# Residue replacements in a minibinder against a DUF306 protein

The starting design was an 89-residue helical minibinder, seated mainly through its second and fourth helices against a DUF306 domain-containing protein from Actinomycetes. All structures and outcomes here were computed, and none was confirmed by experiment.

Target sequence: MSWHWRLEGPDGATIEPSSLGVESPPSESQGDAESWLGENWRDLLDRGVATVTLFDDDREVYGPMGLAAP

Starting design: SSESYANLSPEERERFNMAFLAYLQIYDEVVKRAEKAESEEEIDRILEEARRRLSSDPALKKFAENLPRLRRILVRRAKKRLAKKKKNQ

Folding the sequences together gives this model.
Amino acid sequence: MSWHWRLEGPDGATIEPSSLGVESPPSESQGDAESWLGENWRDLLDRGVATVTLFDDDREVYGPMGLAAP
Amino acid sequence: SSESYANLSPEERERFNMAFLAYLQIYDEVVKRAEKAESEEEIDRILEEARRRLSSDPALKKFAENLPRLRRILVRRAKKRLAKKKKNQ
Repeated sequence: MSWHWRLEGPDGATIEPSSLGVESPPSESQGDAESWLGENWRDLLDRGVATVTLFDDDREVYGPMGLAAP
Repeated sequence: SSESYANLSPEERERFNMAFLAYLQIYDEVVKRAEKAESEEEIDRILEEARRRLSSDPALKKFAENLPRLRRILVRRAKKRLAKKKKNQ
């Protein structure tokens, strides 16, 4: 199982976690991926991530969702 | 599932997205409060409050399934923190 987040900047461009210095290994479950985001979402926002989209392998599960409060 | 999200109206997707942000805020609040906890009982009270908040909203209640993993992390951190305090006395 390979649950992960696609990260995008304000312009919609995909941001690789490594380009931010963030380790984002794939998770074995949806809950693990969601917990990872709970731990990391403020750091991602601070480093320029605007939206996140959850994937199970190549299947889009939900998103894109903005990290900044309206 | 992804098919469920894909079938939502634009308004329903926005409500889900706002609920997801609320989950991230609740997660952050739990972690911050638990960092100051002086016992596992206090951590359990914090998590029960979070469980009730998540479970009271249909859009959030699935995220309550993530709390057992969070408990394990918070209790492990608290045990290390409290053991270190005893050594430093």

Binder helix 2 laid Phe16, Phe20, Leu21 and Leu24 across a hydrophobic patch formed by the target's Trp5, Leu37, Trp41, Tyr62, Met65 and Leu67. Helix 4 faced an acidic stretch, pairing Asn66, Arg69 and Arg77 with the target's Glu34, Asp32 and Glu39, respectively. Each mutant was built on, and compared with, the best design so far, called the reference.

## Arginine in place of Val31

Per the model, arginine in place of Val31 probably enhanced recognition of the target. The valine, on helix 2, only grazed the target's Glu39, and the arginine just brushed Gly38 and Glu39. Such light contacts explained little, though a positive charge may have suited the acidic surroundings. This mutant became the reference.

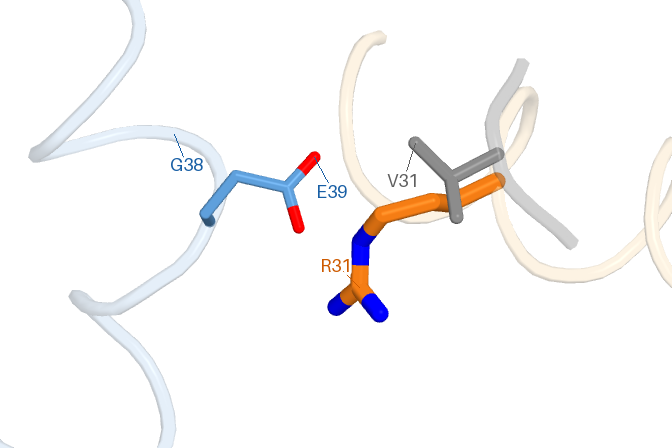
Arginine (orange) in place of Val31 (gray), with the target's Gly38 and Glu39 in blue. Here and below, any dashes link polar atoms that lie close in one sampled model; the discussion ignores those that don't recur across predictions.

## Isoleucine in place of Phe20

The change from Phe20 to isoleucine seemed to hurt predicted binding. From helix 2, the ring had reached the target's Trp5, Leu37, Tyr62 and Met65. Isoleucine kept only Tyr62 and Met65, and the binder's Phe16 also lost Met65. The smaller side chain presumably left the patch underfilled.

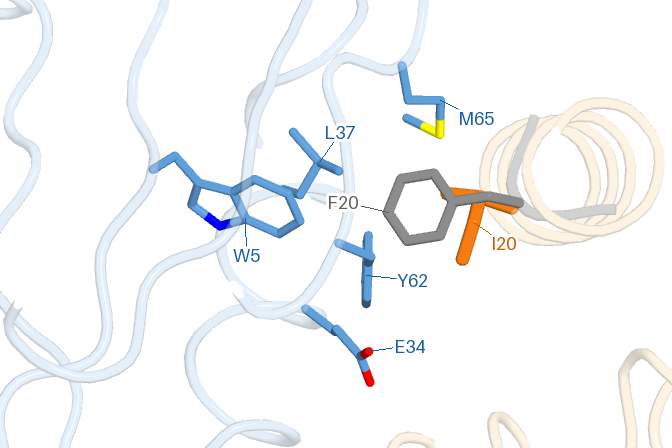
Isoleucine in place of Phe20, with target residues Trp5, Leu37, Tyr62 and Met65.

## Arginine in place of Lys62

Introducing arginine in place of Lys62 kept predicted affinity about the same. On helix 4, a glancing contact with the target's Gln30 gave way to a salt bridge with Glu34, and the binder's Met18 settled against target Pro70. An exposed ion pair may barely repay the cost of shedding water. The reference kept its lysine.

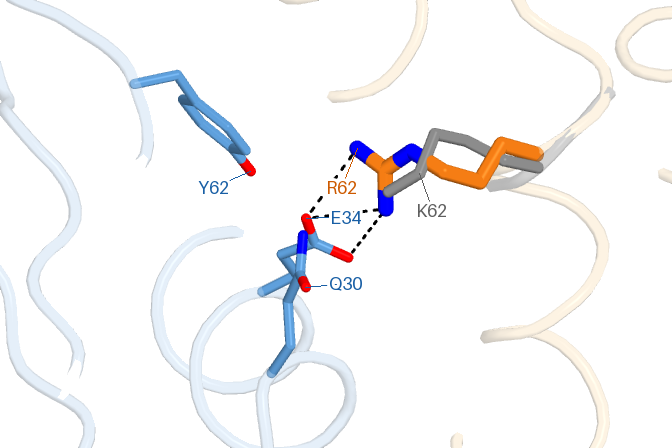
Arginine in place of Lys62, with the target's Gln30, Glu34 and Tyr62.

## Lysine in place of Leu70

With lysine in place of Leu70, modelled affinity came out behind the reference. The helix 4 leucine had hardly met the target's Glu39, whereas lysine formed a salt bridge with it and hydrogen-bonded to Ser35. Elsewhere, binder Asn17 gained a backbone partner in target Pro64, but Phe20 lost target Trp5 and Asn66 lost target Glu34. Those losses may have outweighed the new bonds.

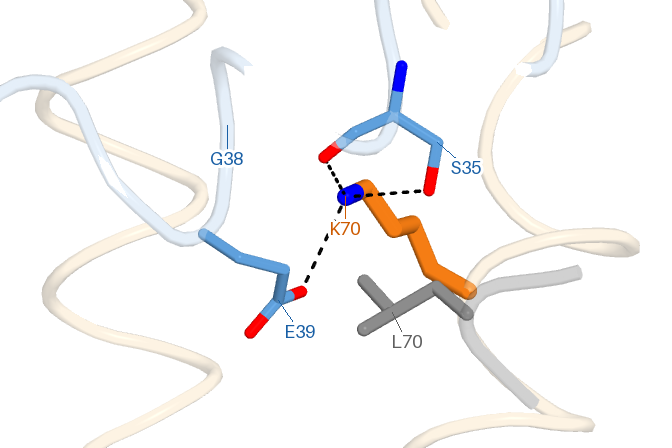
Lysine in place of Leu70, with target residues Ser35, Gly38 and Glu39.

## Arginine in place of Tyr5

According to the model, arginine in place of Tyr5 probably left recognition intact. This helix 1 position traded packing against the target's Tyr62 and Gly63 for a backbone-to-backbone hydrogen bond with Val61. The binder's Arg13 and Asn17 also gained bonds to the target's loop backbone, perhaps compensating. The replacement was not carried forward.

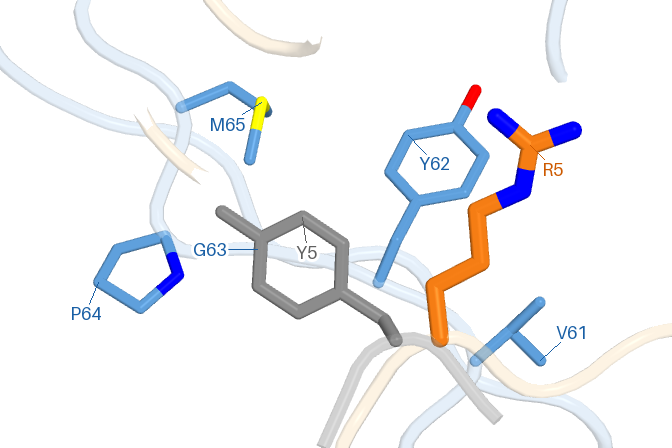
Arginine in place of Tyr5, with the target's Val61 through Met65.

## Methionine in place of Asp28

Putting methionine in place of Asp28 appeared to harm computed binding. In the reference, this helix 2 aspartate only skimmed the target's Trp41, and methionine packed against that ring, so the contacts did not explain the loss. Removing a negative charge near target Arg42, its salt-bridge partner in the starting design, may have mattered.

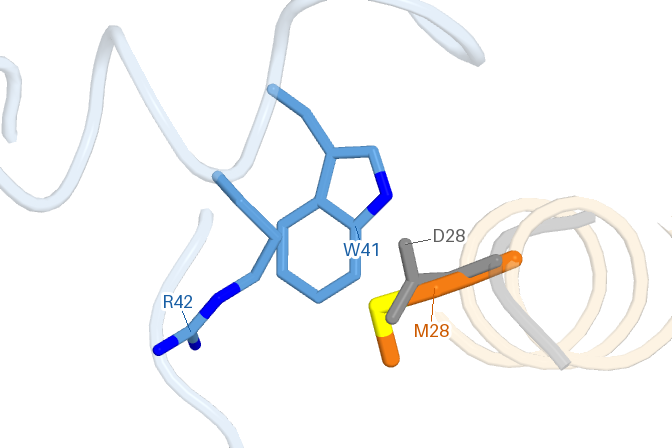
Methionine in place of Asp28, with the target's Trp41 and Arg42.

## Isoleucine in place of Leu24

Introducing isoleucine in place of Leu24 sharply lowered predicted affinity. Both isomers packed from helix 2 against the target's Leu37 and Trp41, but the hydrogen bond from the binder's backbone to Trp41 disappeared. Branching next to the backbone probably disturbed a close fit around the indole ring.

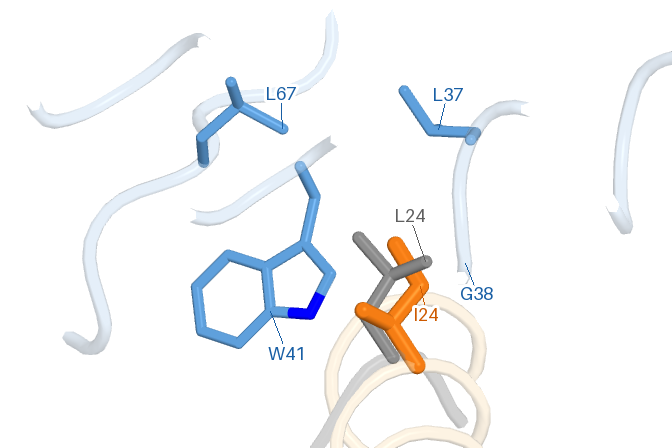
Isoleucine in place of Leu24, with target residues Leu37, Gly38, Trp41 and Leu67.

## Tyrosine in place of Phe16

The computed affinity of the mutant with tyrosine in place of Phe16 fell behind the reference. The helix 2 phenylalanine had rested on the target's Tyr62 and Met65, while tyrosine held only Tyr62. Accommodating a polar hydroxyl may have drawn the ring away from the methionine.

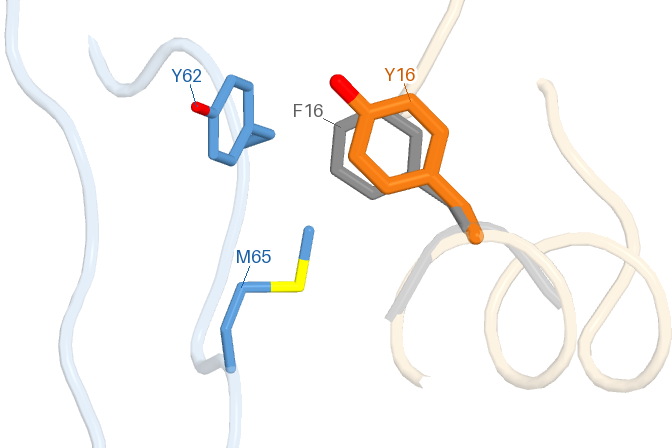
Tyrosine in place of Phe16, with the target's Tyr62 and Met65.

## Serine in place of Tyr23

Per the model, serine in place of Tyr23 probably impaired recognition severely. The tyrosine had only light contact with the target's Glu34 and Ser35, and serine made no lasting contact. One turn along helix 2, however, Tyr27 lost its packing against target Gly38 and Glu39 and its hydrogen bond to the latter. The large ring may therefore have buttressed its neighbour.

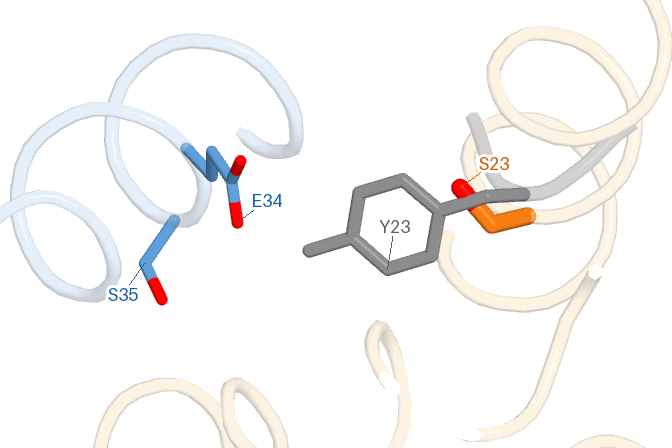
Serine in place of Tyr23, with the target's Glu34 and Ser35.

## Proline in place of Leu21

The change from Leu21 to proline seemed to hurt predicted binding badly. Packing shifted from the target's Leu67 and Ala69 to Ala68 and Ala69. The binder's Leu24 picked up Leu67, while Tyr5 lost target Gly63. Proline lacks the amide hydrogen that a helix needs, so strain in helix 2 was a likelier cause than these modest shifts.

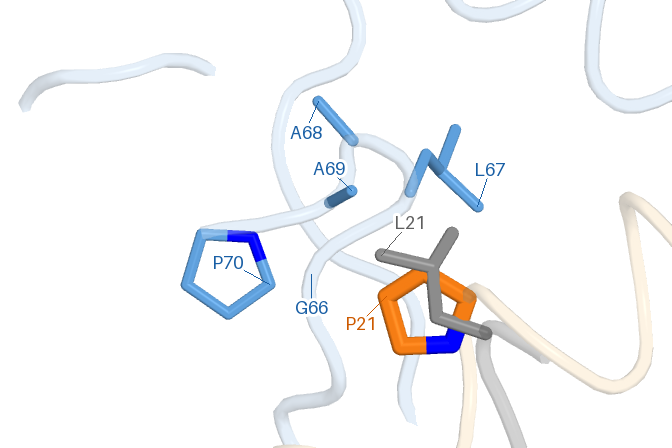
Proline in place of Leu21, with the target's Gly66 through Pro70.

## Isoleucine in place of Asp28

Introducing isoleucine in place of Asp28 greatly reduced expected affinity. The aspartate had lightly touched the target's Trp41, but the mutant could not be placed reliably, leaving no new contacts to interpret. Losing the charge and adding a branched hydrophobic group to helix 2 may both have contributed.

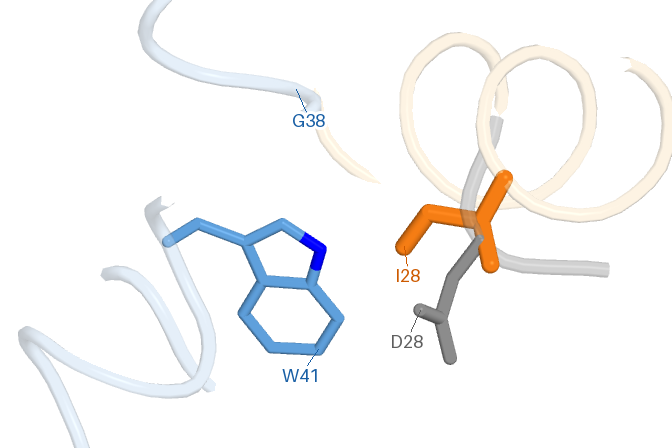
Isoleucine in place of Asp28, with the target's Gly38 and Trp41.

## Arginine in place of Tyr23

With arginine in place of Tyr23, predicted affinity came out far behind the reference. The tyrosine had sat at the edge of the target's Glu34 and Ser35, and the mutant's pose was too uncertain to compare. A long, flexible cation was apparently no better a substitute for the ring than serine.

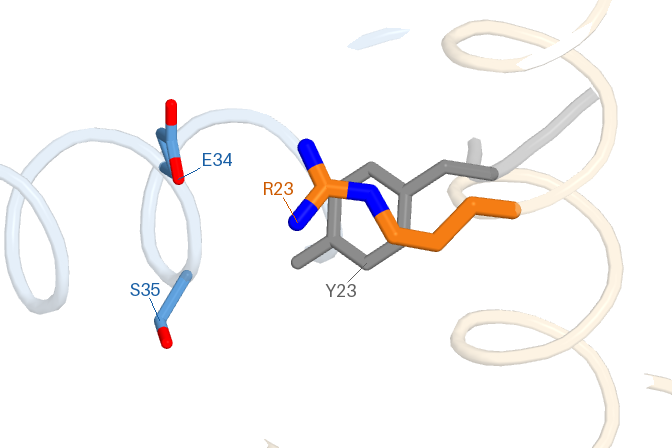
Arginine in place of Tyr23, with target residues Glu34 and Ser35.

## Valine in place of Leu24

In the model, valine in place of Leu24 probably weakened recognition greatly. Valine still met the target's Trp41, but lost the backbone hydrogen bond to it and the packing against Leu37. A new bond appeared between binder Ser2 and target Arg59. Valine branches early, like isoleucine, and seemingly added short reach to an awkward shape.

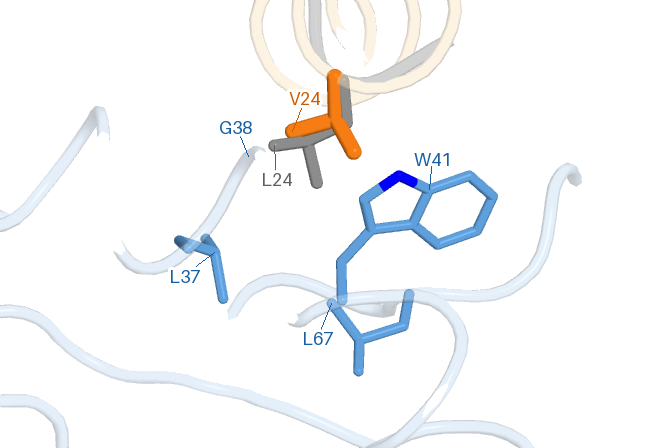
Valine in place of Leu24, with the target's Leu37, Gly38, Trp41 and Leu67.

## Histidine in place of Leu21

Putting histidine in place of Leu21 seemed to do little to predicted binding. Where leucine had packed against the target's Leu67 and Ala69, histidine hydrogen-bonded to their backbone and lay against Ala68, Ala69 and Pro70. Binder Phe20 also reached target Val52, and Tyr23 bonded to the backbone of target Glu34. The loop apparently accepted polar and hydrophobic partners alike. Leucine stayed in the reference.

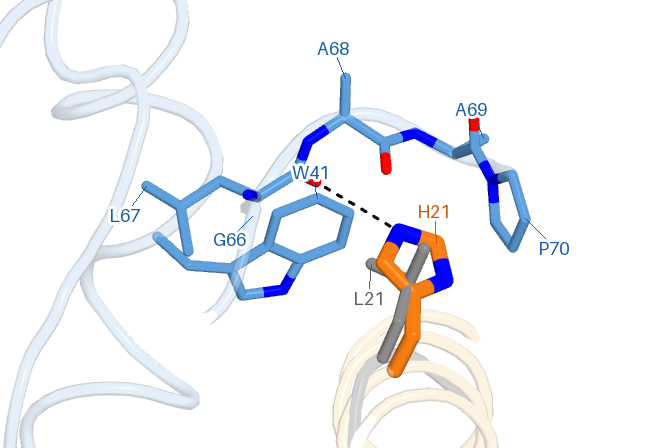
Histidine in place of Leu21, with the target's Trp41 and Gly66 through Pro70.

## Glutamate in place of Leu24

Introducing glutamate in place of Leu24 lowered modelled affinity steeply. No dependable pose emerged, so the explanation rested on the old contacts. Leucine had nestled against the target's Leu37 and Trp41, where a carboxylate would probably be costly to bury.

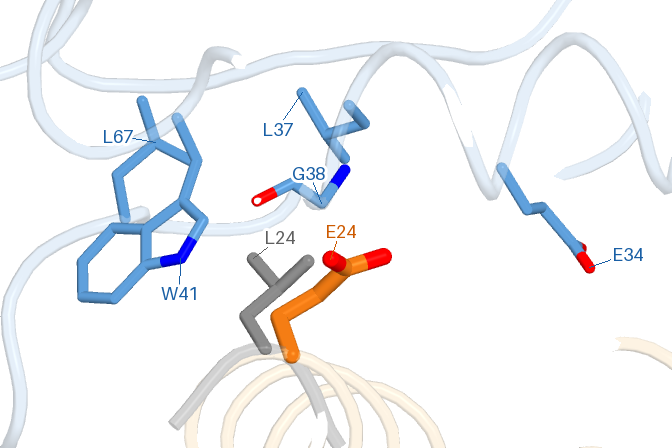
Glutamate in place of Leu24, with target residues Glu34, Leu37, Trp41 and Leu67.

## Isoleucine in place of Arg69

With isoleucine in place of Arg69, computed affinity came out ahead of the reference. Helix 4 gave up a salt bridge with the target's Asp32 but now packed across Gly31, Asp32 and Ser35. The binder's Arg31 and Ile73 also closed onto target Glu39, and Met18 onto target Pro70. A compact side chain plausibly let the helices sit more snugly. This mutant, carrying Arg31 and Ile69, became the reference.

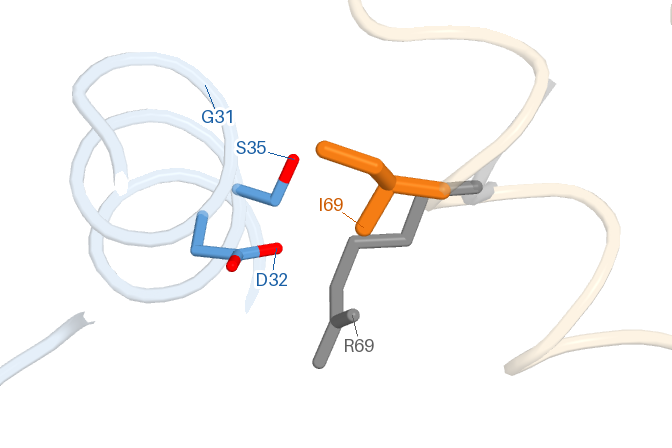
Isoleucine in place of Arg69, with the target's Gly31, Asp32 and Ser35.

## Glutamine in place of Tyr5

Per the model, glutamine in place of Tyr5 probably impaired recognition. Packing against the target's Tyr62 and Gly63 gave way to a faint contact with Glu60. Despite gains at Asn17, Phe20 and Tyr23, the binder also lost packing against target Glu39 and Arg42. Unlike arginine earlier, glutamine made no backbone bond that might have offset the missing ring.

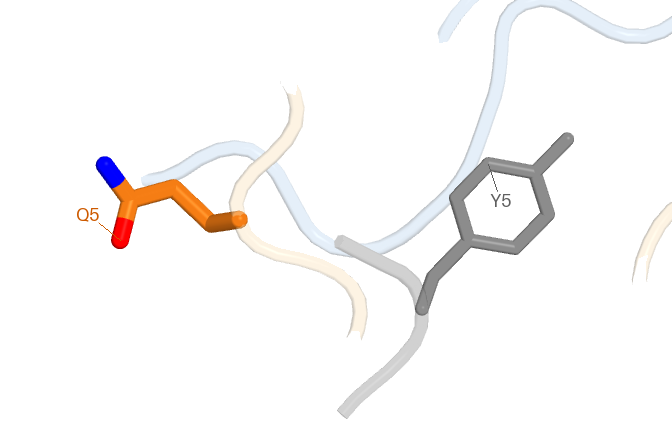
Glutamine in place of Tyr5, with the old binder laid onto the new pose and no target residue near enough to draw.

## Glutamate in place of Asp28

The change from Asp28 to glutamate seemed to hurt modelled binding. In the current reference, aspartate packed against the target's Trp41 and Arg42 and formed a salt bridge with the latter. Glutamate kept the bridge but lost Trp41, and binder Arg31 no longer packed against target Glu39. Length apparently mattered here as well as charge.

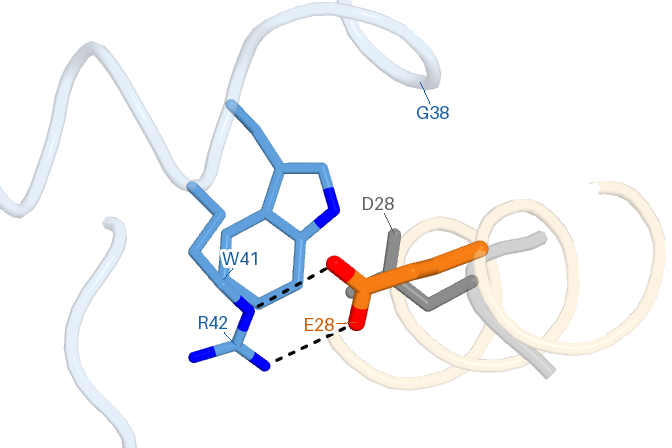
Glutamate in place of Asp28, with the target's Gly38, Trp41 and Arg42.

## Alanine in place of Arg77

Introducing alanine in place of Arg77 lowered predicted affinity. The arginine had reached from helix 4 to form a salt bridge with the target's Glu39, whereas alanine found no stable partner. This ion pair appeared to be worth keeping.

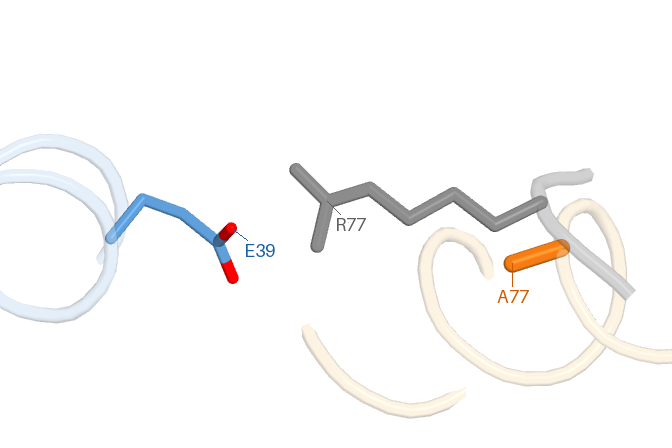
Alanine in place of Arg77, with the target's Glu39.

## The final design and the target's preferences

The best design carried arginine in place of Val31 and isoleucine in place of Arg69. Its predicted binding was far better than that of the start, and its interface was modelled with confidence.

Final design: SSESYANLSPEERERFNMAFLAYLQIYDEVRKRAEKAESEEEIDRILEEARRRLSSDPALKKFAENLPILRRILVRRAKKRLAKKKKNQ

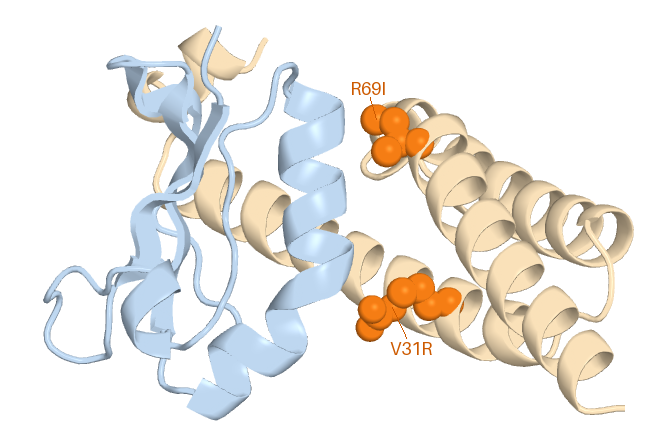
The final complex, with the target pale blue, the binder pale orange and the replaced side chains, Arg31 and Ile69, as orange spheres.

The predictions favored a closely fitted hydrophobic centre on binder helix 2: phenylalanines at 16 and 20 against the target's Tyr62 and Met65, and leucine at 24 against its Leu37 and Trp41. Around that centre, they preferred tyrosine at 23, despite its sparse contacts, and the short, acidic Asp28 beside target Arg42. Position 21 accepted leucine or histidine, and position 5 accepted tyrosine or arginine but fared worse with glutamine.

Along the target's acidic helix, the favored binder surrounded Glu39 with Tyr27, Arg31, Ile73 and Arg77, and set the compact, nonpolar Ile69 against target Gly31, Asp32 and Ser35. Extra salt bridges were no guarantee of improvement, as binder positions 62 and 70 showed. The predictions weighed most heavily against early branching or negative charge at 24, loss of the ring at 23, isoleucine at 28 and proline at 21.